Q: The target is a DUF1320 domain-containing protein from Pseudoalteromonas.

Target sequence: MFVSTSHTINTIGMHLLVQFAQGRFNSDSYATEEDLTTALLQSPTTELQQQIYDWFSTAKTNVDALIFGYVAKFSLSMDDIEQSLLPGLAADLMRYELCTNDADEGISKRRDNAIKQLEKIDKGVIQLKSSTPKLSSKTIKTIKPASQFNWSGY

Starting minibinder: SFDDFSAKQLLWLTMIAMFAINYAAERKGGPLSPEEIRSIVERVARYLKRNPGEDHEIILEKVLRDLAQ

Here is the predicted structure of the unmutated complex.
């Protein structure tokens, strides 16, 4: 999709991610850099690592769903996404999503700017490689679970 | 059937299936039939069921690779 786990770690920084993870889970253990590395880049093997994975996966799902609502109509390839501004916007949205406290002014401003950029892409002000929509933008912005999605109209 | 899927899994299914349908339609050079679309959606659902806890990005990569054969 749009969020890359490794890109998010590289952009936010492991130190800050470890800080974001502290105190979020009902666990007697501190989250360590090794816990995050195992949970996010390998496979979780402990309850804490599974909780870290689930926390990050929920954020990644939310950010991917948000971006998808703006851009799915353009039928982008994974290569088109990788070469676009979308991975950078995804990282800004992930930083906001993962923050444990009220987001500071910088984190909040990056989120707001990312949303504004997505709106410009949706309206055609910023063009991606495949800018001709194949679906109604209203339907895409209100992504429904597969059980409710009208696949006959696709 | 989707009755066993969580809300998160249904969202993943929707996103992955739309990417997979777009990829298949591009390779075909035209719109897919309803049967082709259903087949892709069911295949994505099977990948999700067989790989619980696997990242939806990895599942998408597996699905696209399978469709590329």

A: Every structure here, and every gain, loss or neutral effect, is a computational estimate rather than a measurement.

Q: The first step makes binder mutations T14R, M15I and M18H. T14 hydrogen-bonds to the target's K144 and A146 backbone, M15 contacts target M1, D64, A65 and F68, and M18 lies among target residues including F68, W151 and Y154. What happens?

A: This is expected to reduce affinity, so the start remains the working design. No reliable pose emerges, leaving the cause unclear.

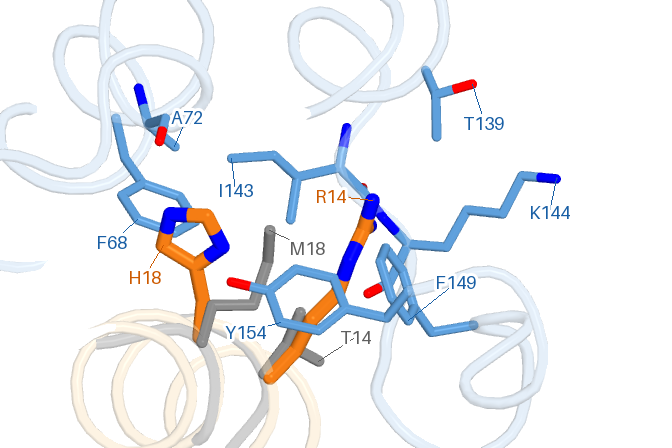
M18H and T14R overlaid on the earlier pose near target F68, K144 and Y154, with old side chains gray, new ones orange and target residues blue. Throughout, dashed lines are the polar contacts of just the one model drawn; the discussion ignores those that don't recur across predictions.

Q: What about L13M, I21V and I37L? L13 rests on target A146, both isoleucines on target W151, and I21 also on target Y154.

A: A large predicted loss, with no dependable pose. Even conservative mutations may upset the fit around these aromatic rings.

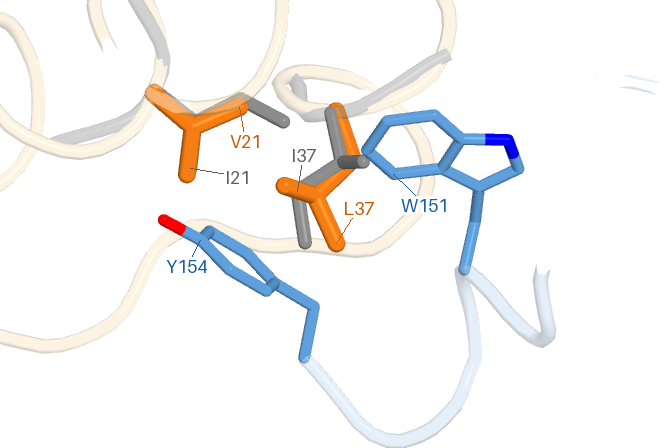
I37L and I21V overlaid on the earlier pose beside target W151 and Y154.

Q: Next are F2Q, K8E and E54I. Binder F2 touches target S147, K8 hydrogen-bonds to target S57, and E54 grazes target Y53.

A: They are predicted to be very damaging. The binder's placement is uncertain, so contacts cannot explain why.

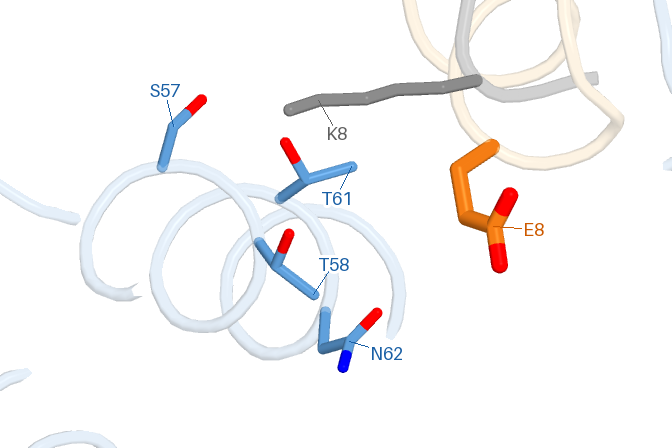
K8E overlaid on the earlier pose near target S57, T58 and T61.

Q: And L13E, I16V and D55E? L13 contacts target A146, I16 brushes target M1, and D55 has a backbone hydrogen bond to target Y53 and a salt bridge to target K60.

A: Expected affinity falls sharply, again without a trustworthy pose. Putting a charge at the nonpolar position 13 is one possible cost.

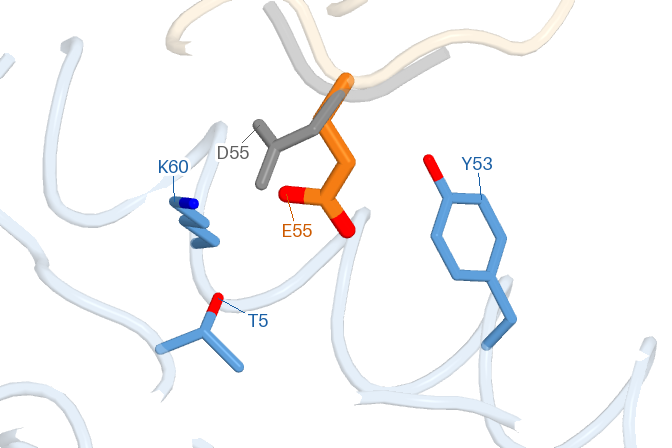
D55E overlaid on the earlier pose near target Y53 and K60.

Q: Consider L11I, W12I and M18H. L11 meets target A65, W12 hydrogen-bonds to target T61, and M18 contacts target F68, L135, F149, W151 and Y154.

A: They are expected to enhance affinity greatly, and all enter the working design. I11 contacts target I143 and P145, and I12 rests on target T61. H18 sits against target F68 and A72 and hydrogen-bonds to target Y154, while binder N22 loses its bond there. Binder T14 gains target W151, and M15 gains target I143. The helix seems to nestle better against the target's C-terminal loop, though M18H also appeared in a loss and cannot take sole credit.

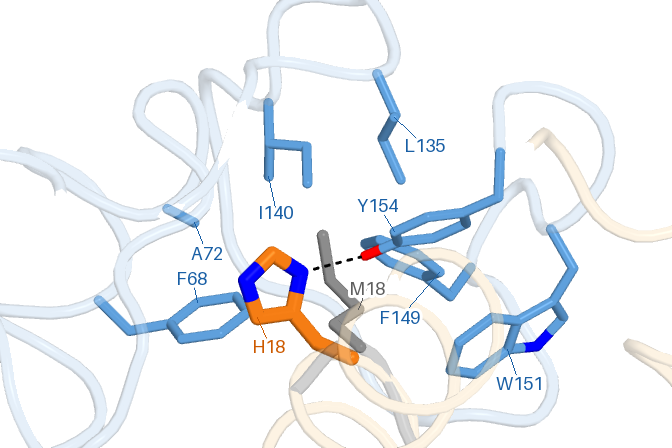
M18H among target F68, A72, W151 and Y154.

Q: How do K8M, F19Y and D55L fare? K8 now bonds to target T58 and touches T61, F19 lies among target M1, F2, F68, M78 and I81, and D55 pairs with target K60.

A: The predicted loss is large. M8 loses the hydrogen bond, L55 loses the salt bridge, and Y19 keeps the same neighbors. Forfeiting polar bonds while bringing a hydroxyl into a greasy pocket could explain it.

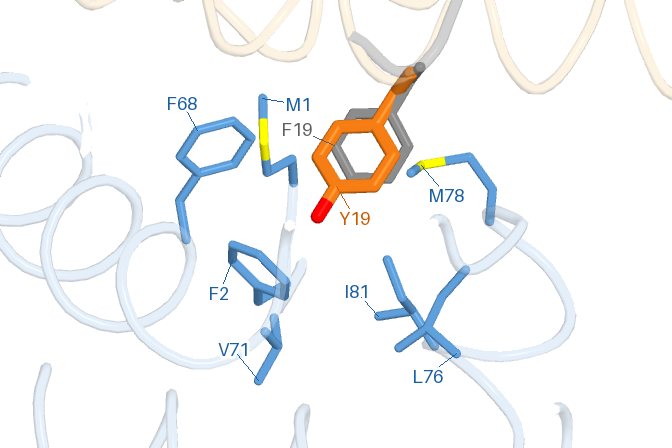
F19Y among target M1, F2, F68, M78 and I81.

Q: Then come K8H, L10M and H56W. K8 bonds to target T58, L10 touches target P145 and bonds to A146 backbone to backbone, and H56 contacts target M1, K60 and T61 while bonding to D64.

A: This is expected to reduce affinity substantially. The pose moves and the bonds at binder positions 8 and 10 disappear, although W56 still bonds to target D64. Its larger ring may displace the binder.

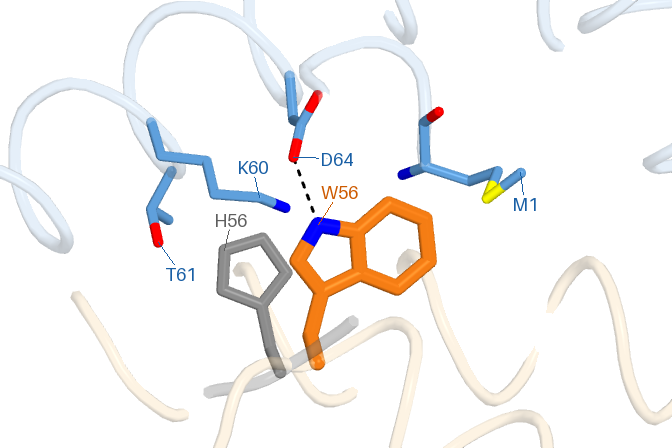
H56W beside target M1, K60, T61 and D64.

Q: What of I21L, D55I and L64P? I21 contacts target W151 and Y154, D55 holds target Y53 and K60, and L64 skims target M78.

A: They are predicted to be highly damaging. L21 leaves the aromatic rings, I55 trades its polar bonds for contact with target S57, and binder H56 loses target M1 and K60. Proline probably also disrupts the binder's third helix.

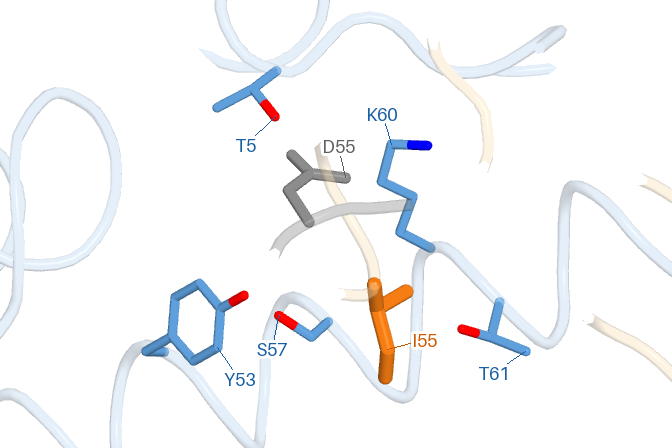
D55I near target Y53, S57 and K60.

Q: Now take K8Q, E54R and E57N. K8 bonds to target T58, E54 lightly touches target Y53, and E57 forms a salt bridge with target K60.

A: These are predicted to be advantageous and join the working design. Q8 hydrogen-bonds to target T61, while R54 remains peripheral. N57 bonds to target K60 and the backbone of target M1 and V3, and binder H56 adds a bond to K60. An amide both donates and accepts hydrogen bonds, which plausibly suits this site, though no mutation is isolated.

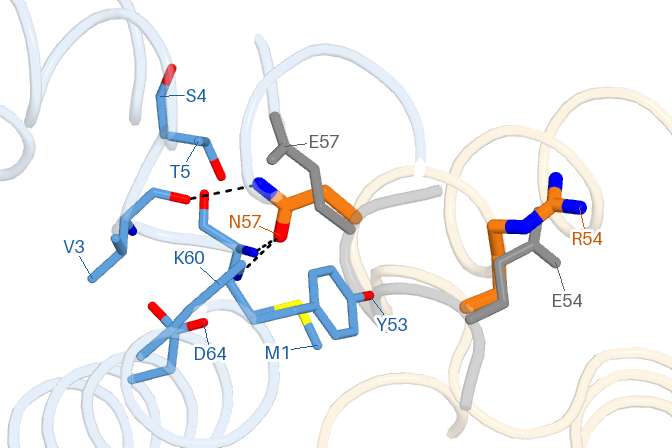
E57N and E54R near target M1, V3, Y53 and K60.

Q: What follows from M15I, N22V and H56S? M15 spans target M1, D64, A65, F68 and I143, N22 grazes target S75, L135 and Y154, and H56 bonds to target K60 and D64.

A: A large predicted loss. The binder shifts, V22 meets target L135, and neither I15 nor S56 holds a stable contact. Branched isoleucine may lack methionine's flexible reach.

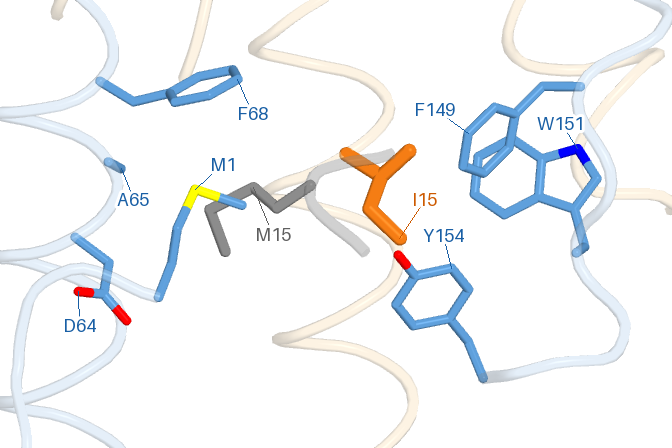
M15I near target M1, D64, A65 and F68.

Q: And A7R, T14R and E26K? A7 and E26 have no lasting target contacts, while T14 touches target I143, F149 and W151 and bonds to the K144 and A146 backbone.

A: They are predicted to be tolerated, with no real gain, and are not kept. R7 stays free, R14 merely brushes target F68, and K26 grazes target T132. The contacts do not explain why losing threonine's bonds costs so little.

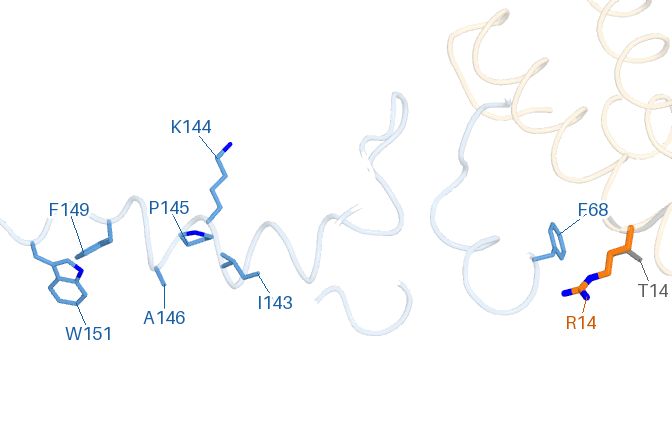
T14R near target F68, I143, K144 and A146.

Q: Suppose T14R and E26K come with H56S instead, replacing the histidine that bonds to target K60 and D64?

A: The predicted effect is neutral, and the working design stands. R14 contacts target I143 and F149, K26 meets target T132, and S56 still bonds to target K60. These contacts may offset what is lost.

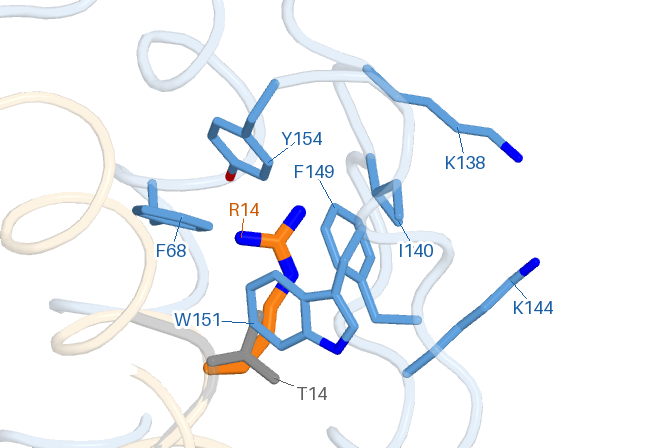
T14R near target F68, K144, F149 and W151.

Q: How about A25E, H56S and N57D? A25 has no regular partner, H56 bonds to target K60 and D64, and N57 to target M1, V3 and K60.

A: That is expected to reduce affinity. E25 stays free and S56 makes only glancing contacts. D57 forms a salt bridge with target K60 but loses V3 and sits near the target's acidic D64, so repulsion may contribute.

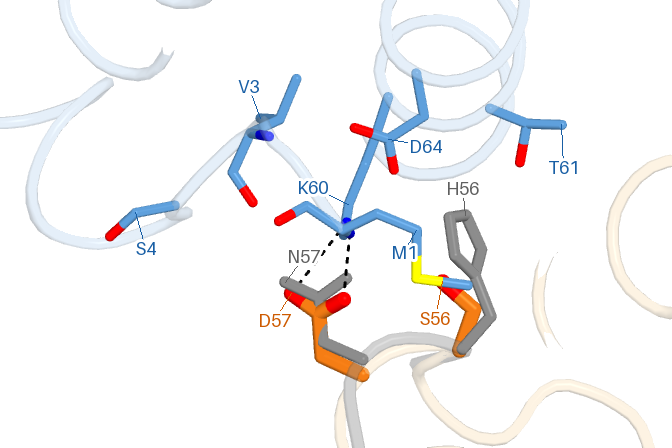
N57D and H56S near target M1, V3, K60 and D64.

Q: Next come I11F, M15V and H56Y. I11 rests on target I143 and P145, M15 stretches from target M1 to I143, and H56 bridges target K60 and D64.

A: Predicted affinity drops steeply. Y56 keeps both bonds, but the pose changes: F11 moves onto target T61, D64, A65 and F68, and V15 retains only target M1 and F68. The first helix seems to lose some grip on the target's C-terminal loop.

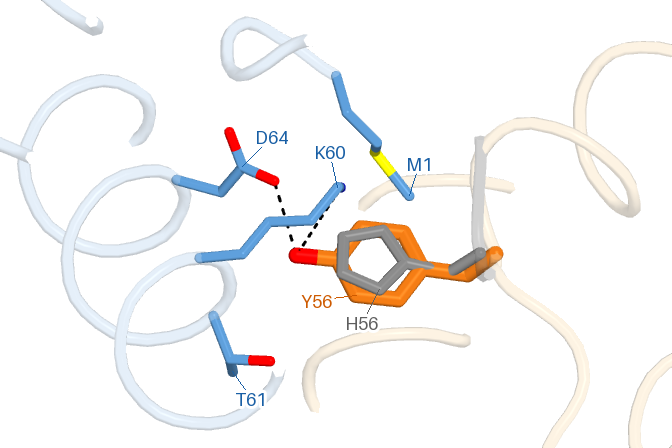
H56Y beside target M1, K60 and D64.

Q: What about F2Y, I12L and N57Q? Binder F2 touches target A146 and S147, I12 touches target T61, and N57 bonds to target M1, V3 and K60.

A: The set is predicted to be severely damaging. Y2 keeps target S147 and L12 keeps T61, but Q57 bonds only to target M1, and binder H56 loses its bond to target K60. Glutamine may be too long for this network.

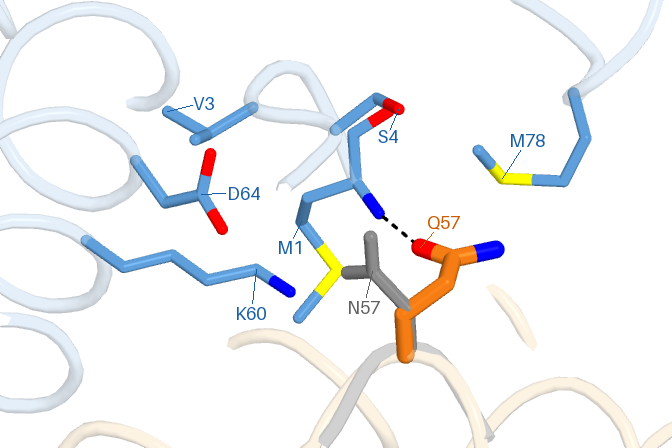
N57Q near target M1, V3 and K60.

Q: And L13W, I16V and N22R? L13 lies on target A146, I16 skims target M1, and N22 brushes target S75, L135 and Y154.

A: They bring a large predicted loss. R22 bonds to the backbone of target S75 and V16 contacts target M1, but W13 has no stable partner and binder T14 loses its bond to target A146. Tryptophan may fit poorly beside that loop.

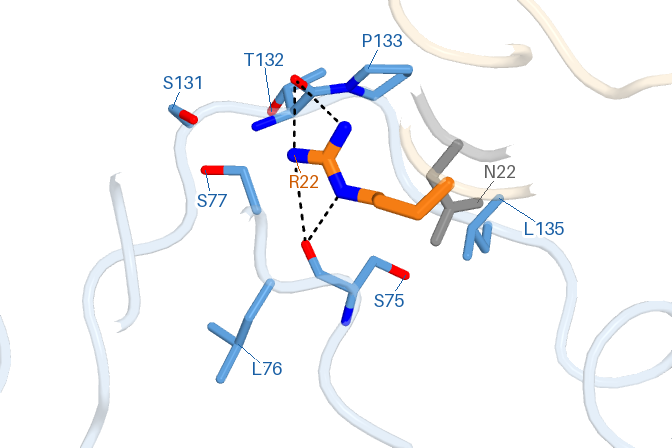
N22R near target S75, L76 and S77.

Q: Consider Q8R, A17I and L64M. Q8 bonds to target T61, A17 sits against target W151, and L64 grazes target M78.

A: These are expected to reduce affinity markedly. R8 adds a bond to the backbone of target S57 and M64 stays peripheral, but the binder shifts and I17 loses target W151. That spot may only have room for a small side chain.

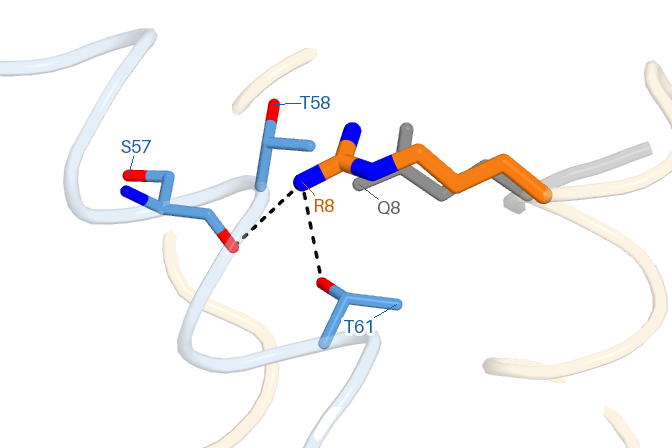
Q8R near target S57, T58 and T61.

Q: Which design is best overall?

A: The one carrying K8Q, L11I, W12I, M18H, E54R and E57N, with a confidently modelled interface and a large predicted gain over the start.

Final sequence: SFDDFSAQQLIILTMIAHFAINYAAERKGGPLSPEEIRSIVERVARYLKRNPGRDHNIILEKVLRDLAQ

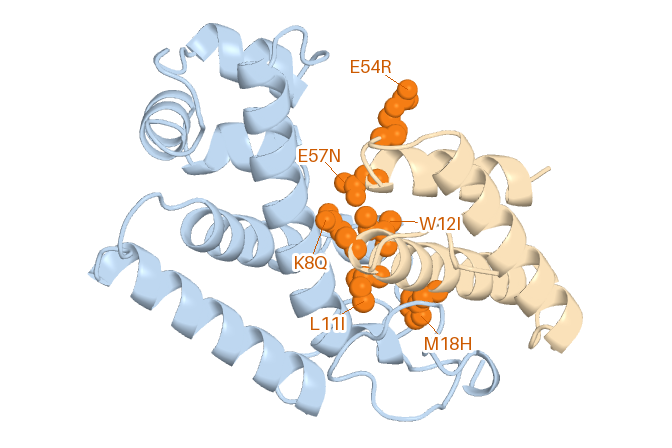
The final complex, with the target pale blue, the binder pale orange and side chains that differ from the start as orange spheres.

Q: What does this target want from a binder?

A: Mutations came in groups, so single preferences are inferences. The predictions favor a largely nonpolar first helix: I11 and L13 against the target's I143 to A146 stretch, I12 on target T61, flexible M15 and aromatic F19 around target M1 and F68, and small A17 with I21 on target W151. Binder H18 adds a hydrogen bond to target Y154.

Nearby, they favor polar groups of suitable length: Q8 for target T61, and D55, H56 and N57 around target K60, D64 and the N-terminal backbone. Position 14 can accept arginine, and 56 sometimes serine, without benefit.

They disfavor branched residues at binder position 15, nonpolar ones at 55, larger rings at 56, an acid or longer amide at 57, and proline within the third helix.